The target is the protein component of ribonuclease P from Pseudomonadota, part of the enzyme that trims the 5′ leader from precursor tRNA. The site is an arginine-rich helix and its neighboring loops, and the binder is a helical miniprotein of 67 residues.

Target sequence: MPFQSAQRLRHKSEFDRVYREARRCGDAYFAIASCNTGRAFPRLGLSIAGRIVGNAVRRNRIKRLIRESFRQHQHELPPVDIVVNARSGARTADNAAIVRSLEKHWRTVIKQCASS

Starting binder sequence: DELEEILEKLSPEELDEFIKIVKKVEKKFGKEFSDEEVLIFLMIFIFGRKNGLSFETILSIIISDVQ

Predicted structure:
């Protein structure tokens, strides 16, 4: 299934709700917040700050890696809203390290949802 | 955000080339460039590609612009 625009968090209020109600995990690369919704599918919001990762080329790279990893795992993910924040470790990490970190976090999100 | 939208409109091949250009320029000058500077690089890249300029010619123009 392609990654659709309906699967994106866009508005500040949506991000604020996730931050307020979230279960959290993270590492040196990312901080992940997720919360349950009444929807039938997961959604993704990105908060990739220039002060953390750098210019638009660097932000675009990180965002593309996250979106592709989410797209590949979307059928395994619970119907939660997920916000991904980049942390300083992501700035210099290679693609493989970023992808391994995201895959670990998707598994954590799945476990967190199952334990509720 | 507007700059990121322009980047997302590039084909995969164009984006890979542009990323290579930015990396080479960063290495040559020993610094990261601002969004404003990257926008200038991107406009040169798009114009150069539209006019059939080679990768090396576009890179040379961007390096000259930084100096």
């Amino acid at each position: 299934m392609p990654f659709q625009s309906a699967q994106r968090l866009r508005h500040k209020s949506e991000f604020d709700r996730v931050y307020r109600e979230a279960r959290r995990c993270g590492d040196a690369y990312f901080a992940i917040a997720s919360c349950n919704t009444g929807r039938a599918f997961p959604r993704l919001g990105l908060s990739i700050a220039g002060r953390i990762v750098g210019n638009a080329v660097r932000r675009n790279r990180i965002k593309r890696l996250i979106r592709e990893s989410f797209r590949q795992h979307q059928h395994e993910l619970p119907p939660v809203d997920i916000v991904v924040n980049a942390r300083s470790g992501a700035r210099t990490a290679d693609n493989a390290a970023i992808v391994r970190s995201l895959e670990k976090h998707w598994r954590t999100v799945i476990k967190q949802c199952a334990s509720s | 955000d507007e700059l990121e939208e322009i980047l997302e409109k590039l084909s995969p091949e164009e984006l890979d080339e542009f990323i290579k250009i930015v990396k080479k320029v960063e290495k040559k000058f020993g610094k990261e460039f601002s969004d404003e500077e990257v926008l200038i690089f991107l406009m040169i890249f798009i114009f150069g590609r539209k006019n059939g300029l080679s990768f090396e010619t576009i890179l040379s123009i961007i390096i000259s612009d930084v100096q």

All structures and binding effects described here are computed, and none has been measured. Each mutant is built on the best design so far, initially the starting binder, and is compared with it. Edits always refer to binder positions.

## Mutant 1: E8D+E32V

Binder E8, in helix 1, forms a salt bridge with target R67, while E32, in a binder loop, lies against target R58 and pairs with the charges of R58 and R91. The double mutant is disfavored by the calculation and is set aside. No reliable bound structure emerges. Either the shorter acid at position 8 or the lost charge at position 32 could be responsible.

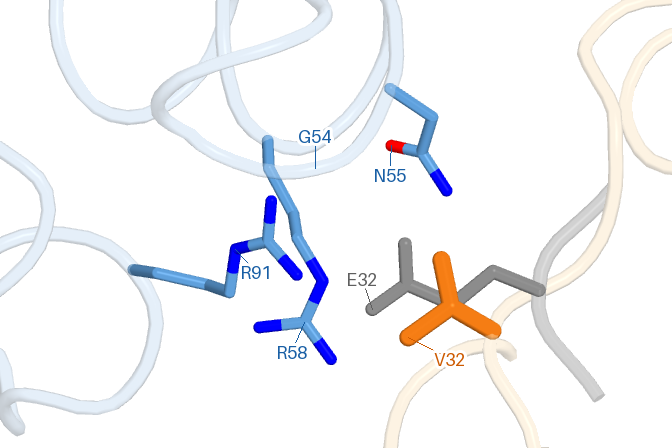
E32V with target G54, N55, R58 and R91, showing the old side chain in gray, the new one in orange and target residues in blue. The close-ups each come from a single predicted structure, whose polar contacts are dashed; the description keeps to bonds found in a majority of the models.

## Mutant 2: D35G

In binder helix 3, D35 hydrogen-bonds to the backbone of target A56 and forms a salt bridge with target R59. Glycine here underperforms in silico, so D35 stays. The mutant cannot be placed on the target with confidence. Removing the carboxylate probably costs a polar anchor, and glycine may also loosen the helix.

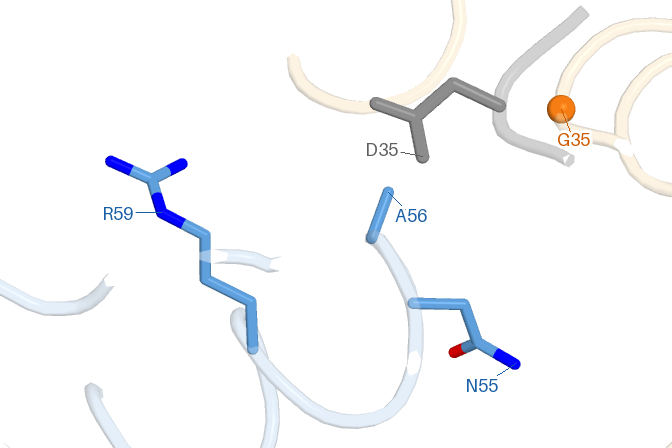
D35G with target N55, A56 and R59.

## Mutant 3: L7S

L7, in binder helix 1, rests against target A56 and V57. The calculation disfavors serine, and the edit is dropped. The binding geometry is uncertain, but a small polar side chain is likely a poor cover for this nonpolar patch.

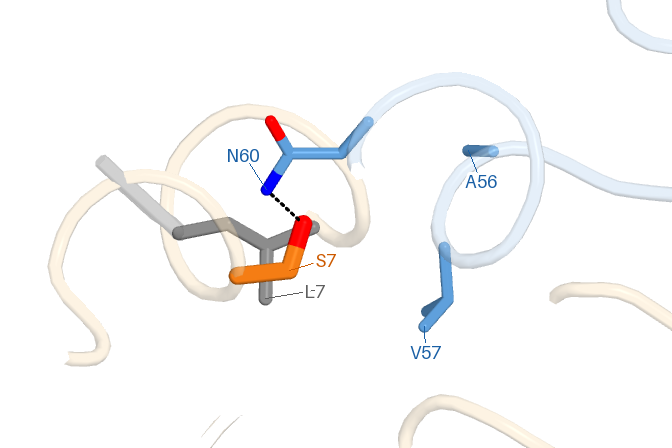
L7S beside target A56, V57 and N60.

## Mutant 4: E32D

This edit shortens the binder loop acid that leans on target R58 and pairs with R58 and R91. The mutant performs about equally in silico, and E32 is retained. Aspartate keeps the salt bridges but gives up the packing against R58, suggesting that charge matters more than length here.

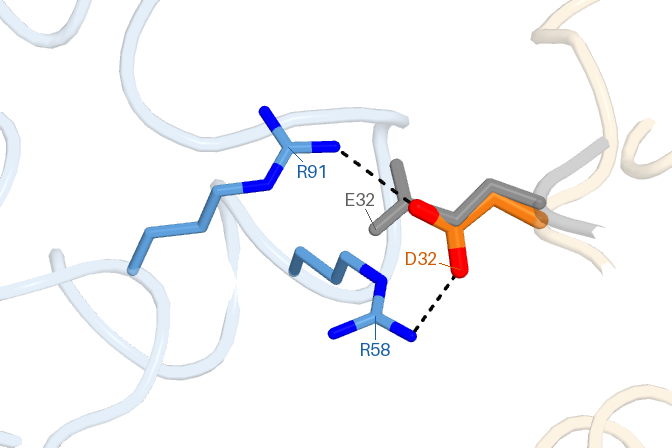
E32D with target R58 and R91.

## Mutant 5: E32W

The same glutamate, the partner of target R58 and R91, becomes a bulky aromatic residue. Tryptophan is disfavored by the calculation and is not kept. It yields no dependable model of the complex. Taken with the tolerated aspartate and the disfavored mutant containing valine, this suggests that position 32 is best served by a negative charge.

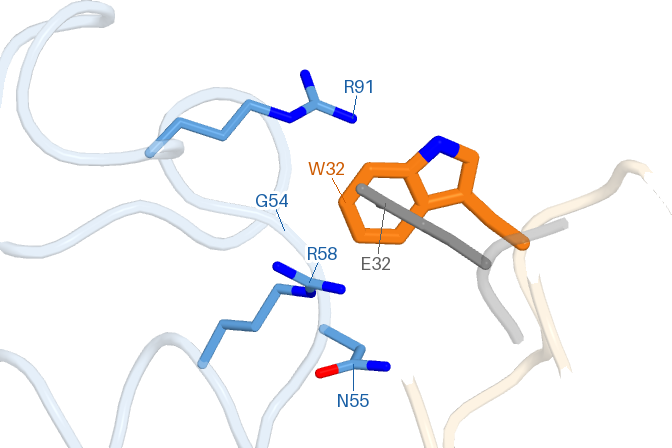
E32W near target G54, N55, R58 and R91.

## Mutant 6: E14Q

E14, in binder helix 2, has no persistent contact with the target. Replacing the acid with its amide leaves the computed result essentially unchanged, and the edit is not carried forward. Q14 also makes no lasting contact, which probably explains the indifference.

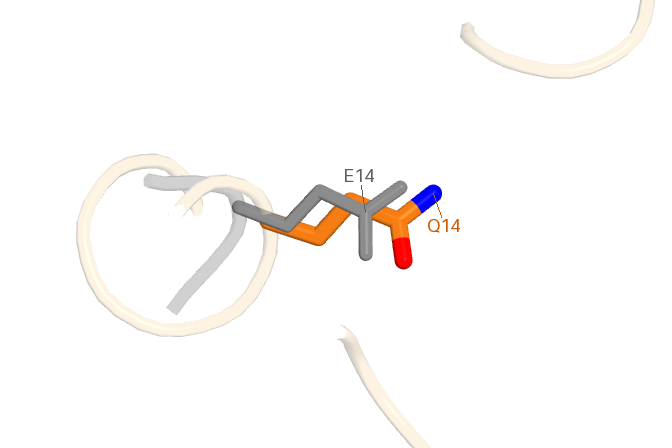
E14Q, with no target residue close enough to be drawn.

## Mutant 7: I19E

I19, in binder helix 2, only grazes target V57. The glutamate mutant outperforms the starting binder in silico and becomes the best design so far. E19 forms a salt bridge with target R64. The likely benefit is that an underused hydrophobic position now complements the positive charge of the target helix.

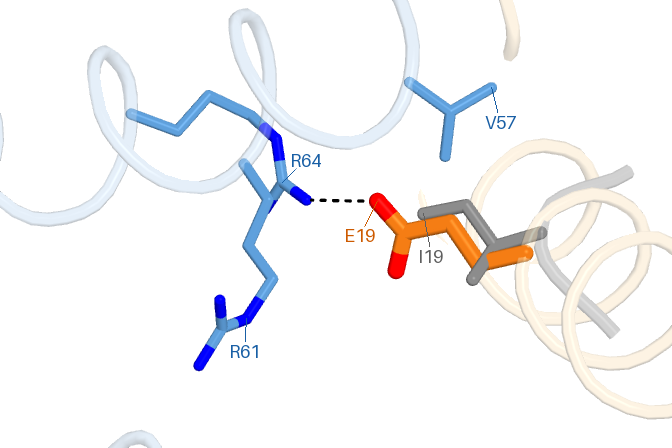
I19E with target V57, R61 and R64.

## Mutant 8: P12D

P12 sits near the beginning of binder helix 2 and has no steady partner on the target. Aspartate is favored by the calculation, so P12D joins I19E in the best design so far.

D12 forms salt bridges with target R61 and R64, and nearby contacts rearrange. The backbones of binder L7 and L10 now hydrogen-bond to target R64, and binder E8 hydrogen-bonds to target N60. In exchange, binder E19 loses its salt bridge with target R64, binder D1 loses its pairing with target R59, and binder E4 no longer lies against target A56. The gain may reflect both the added charge and a better seating of R64 against the binder backbone.

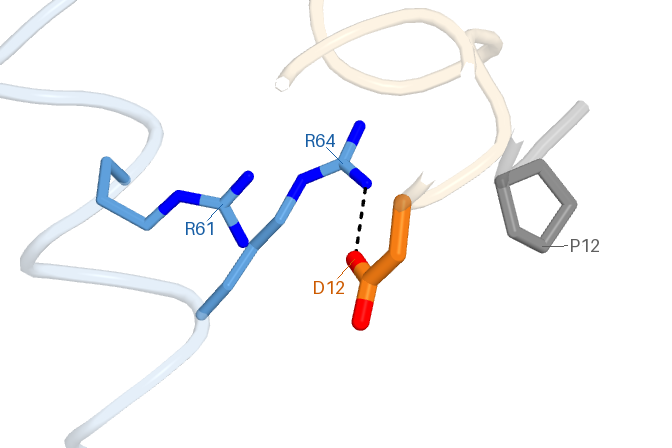
P12D beside target R61 and R64.

## Mutant 9: E8D+L15F

Binder E8 now hydrogen-bonds to target N60 and pairs with K63 and R67, while L15, in binder helix 2, lies against target R61 and R64. The calculation favors the combination, and both edits are carried forward.

D8 keeps target N60 and R67 but lets go of K63. F15 covers a broader surface, spanning target V57, N60, R61 and R64. Elsewhere, binder V22 meets target V57, the binder F33 backbone hydrogen-bonds to target N55, and binder D35 bonds to the backbone of target A56. Binder L7 loses contact with target V57, and binder D12 loses its salt bridge with target R61. The aromatic ring plausibly fills the space along the target helix better than leucine, but neither edit is tested alone, so neither can be given the credit.

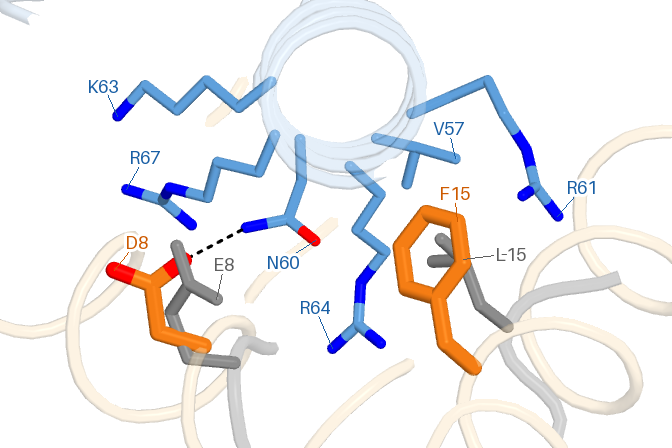
E8D+L15F with target V57, N60, R61, K63, R64 and R67.

## Mutant 10: F18L

F18, in binder helix 2, sits against target V57. Leucine is neither favored nor disfavored to any clear extent, and F18 remains. L18 only brushes V57, and binder V22 loses its contact there. However, binder L7 regains target V57, binder E19 lies against target R61, and binder E26 pairs with target R58. These adjustments may compensate for the smaller hydrophobic side chain.

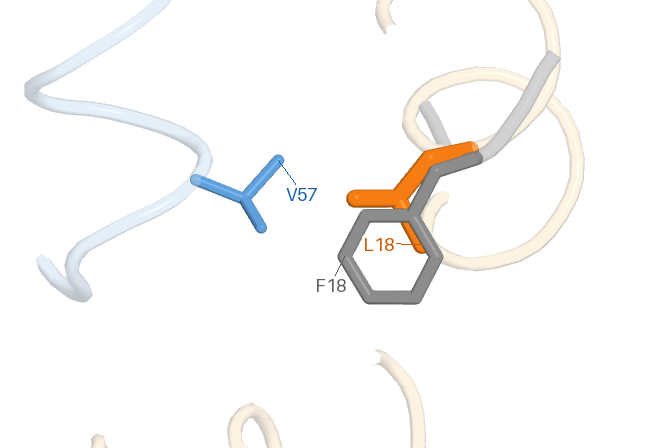
F18L beside target V57.

## Mutant 11: E19F

In the best design so far, binder E19 touches target V57 and forms a salt bridge with target R61. With phenylalanine the design underperforms in silico, so E19 is kept.

F19 lies against target R58 and R61 but cannot pair with their charges. Binder D16 also loses its salt bridge with target R61, and binder V22 leaves target V57. Binder E26 and E32 gain salt bridges with target R58, and binder L7 returns to target V57, but this is apparently not enough. Since glutamate also outperforms isoleucine, the position seems to prefer an acid to hydrophobic bulk.

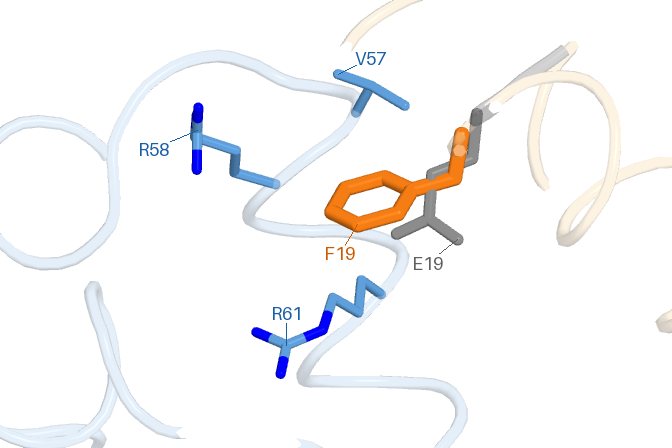
E19F with target V57, R58 and R61.

## Mutant 12: E56S

E56 lies in binder helix 4 and does not engage the target in any sustained way. Serine makes little difference to the calculation and is not adopted. It likewise finds no steady partner, as expected for a position outside the interface.

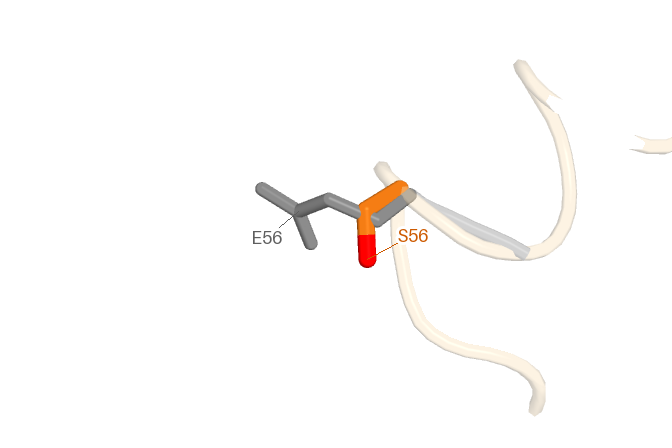
E56S, with no target residue near enough to be shown.

## Mutant 13: F18R

Here the binder ring that rests on target V57 is exchanged for a positively charged side chain. The calculation strongly disfavors the edit, which is discarded. No trustworthy bound arrangement is obtained. Given that leucine is tolerated, the likely problem is the charge, which would sit in a nonpolar environment and face an already basic target.

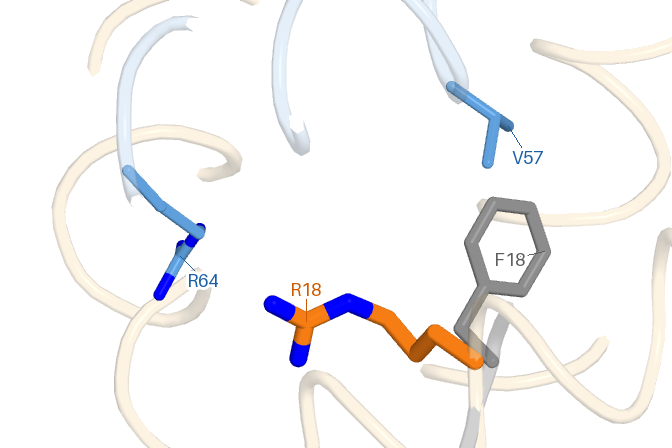
F18R laid onto the earlier design's pose, with target V57 and R64.

## Mutant 14: L10D

L10, in the loop between binder helices 1 and 2, hydrogen-bonds to target R64 through its backbone. The aspartate mutant underperforms in silico by a wide margin, and L10 stays. The position of the mutant on the target is unresolved. A backbone contact does not itself require leucine, so the contacts do not explain the result. One possibility is that the side chain helps hold the binder's own loop in shape.

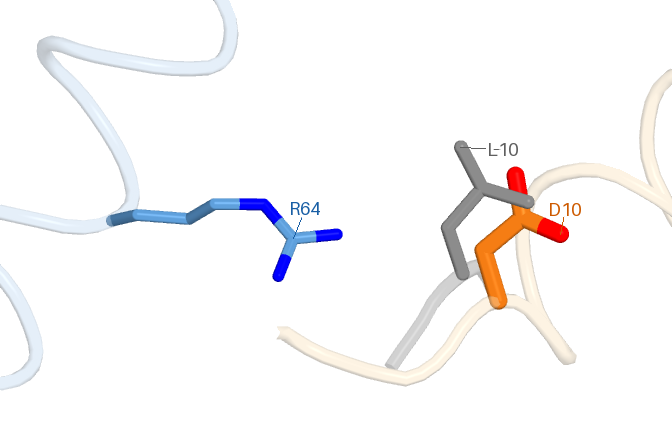
L10D superimposed on the earlier design's pose, with target R64.

## Mutant 15: L10E

The same leucine, whose backbone bonds to target R64, is replaced by the longer acid. Glutamate is also heavily disfavored by the calculation and is dropped. Again there is no confident model of the complex. Extra reach does not help, which fits the inference that position 10 needs a hydrophobic side chain to support the local fold.

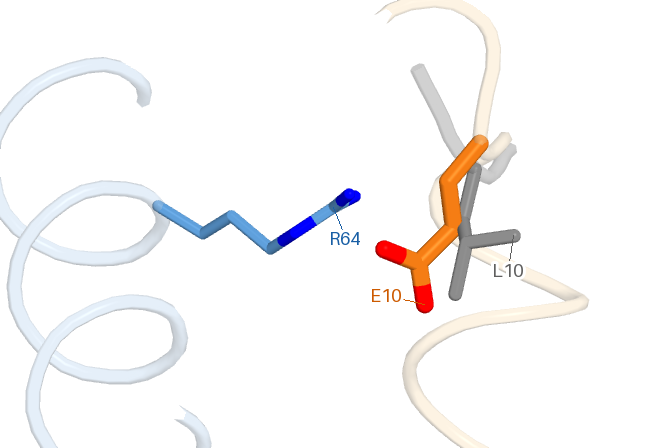
L10E laid onto the earlier design's pose, with target R64.

## Mutant 16: E4T+F33D

E4, in binder helix 1, forms salt bridges with target R59 and K63, and binder loop residue F33 hydrogen-bonds through its backbone to target N55. In silico the pair comes out roughly level with the best design so far, and neither edit is kept.

T4 loses the salt bridges and only skims target N60 and K63, whereas D33 preserves the backbone bond. Binder D8 picks up a salt bridge with target K63, and binder E32 settles against target N55. These contacts may offset the loss, although the separate effects of the edits are unknown.

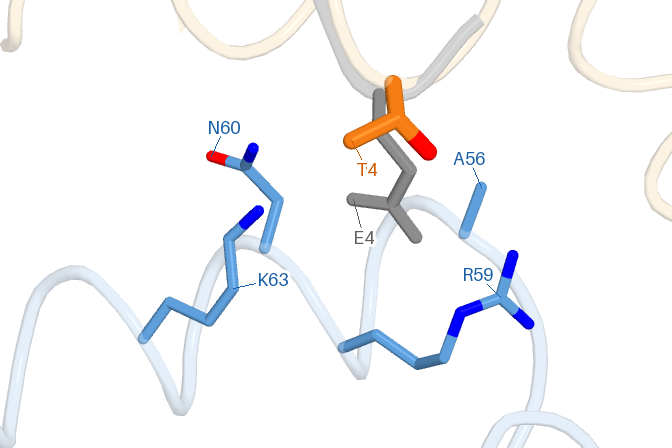
E4T with target A56, R59, N60 and K63.

## Final design and site preferences

The best design overall is mutant 9, which carries E8D+P12D+L15F+I19E. It far outperforms the starting binder in silico, and its interface is predicted with confidence.

Final binder sequence: DELEEILDKLSDEEFDEFEKIVKKVEKKFGKEFSDEEVLIFLMIFIFGRKNGLSFETILSIIISDVQ

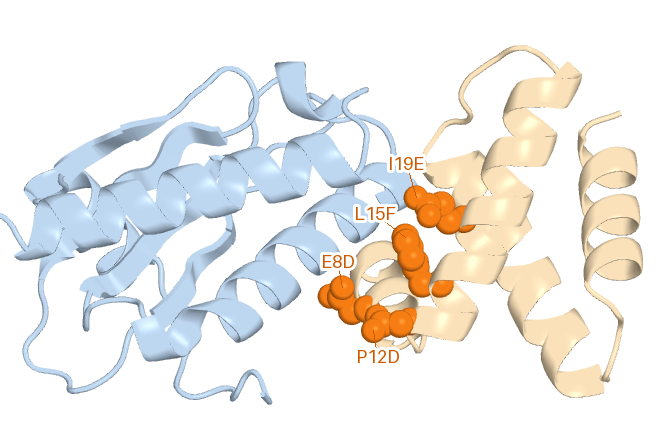
The whole final complex, with the target in pale blue, the binder in pale orange and the side chains that differ from the start as orange spheres.

The predictions favor a hydrophobic center surrounded by acids. At the center, binder L3, L7, F15, F18, V22 and V38 cover target A56, V57 and their neighbors, with F15 extending along N60, R61 and R64. Position 7 prefers leucine to serine, and position 18 accepts either phenylalanine or leucine. F15 and D8 are supported only as a pair.

Around this center, the favored design places carboxylates within reach of the target's basic side chains. Binder D12 meets target R64, binder D16 and E19 meet target R61, and binder D8 meets target R67. Binder E32 pairs with target R91, and binder D35 with target R51 and R59. Single edits support acids at positions 12, 19, 32 and 35, while the pairing of binder E4 with target R59 and K63 appears replaceable, at least alongside F33D. Backbone hydrogen bonds from binder L7 and L10 to target R64, and from binder F33 to target N55, complete the modelled interface.

The predictions disfavor aromatic replacements for the acids at binder positions 19 and 32, glycine at 35, and especially arginine at 18 or an acid at 10. Removing the charge at binder position 14 or 56, away from the interface, changes little. Negative charge is therefore expected to help binding where it reaches a basic target residue without displacing a hydrophobic side chain that the interface or fold relies on.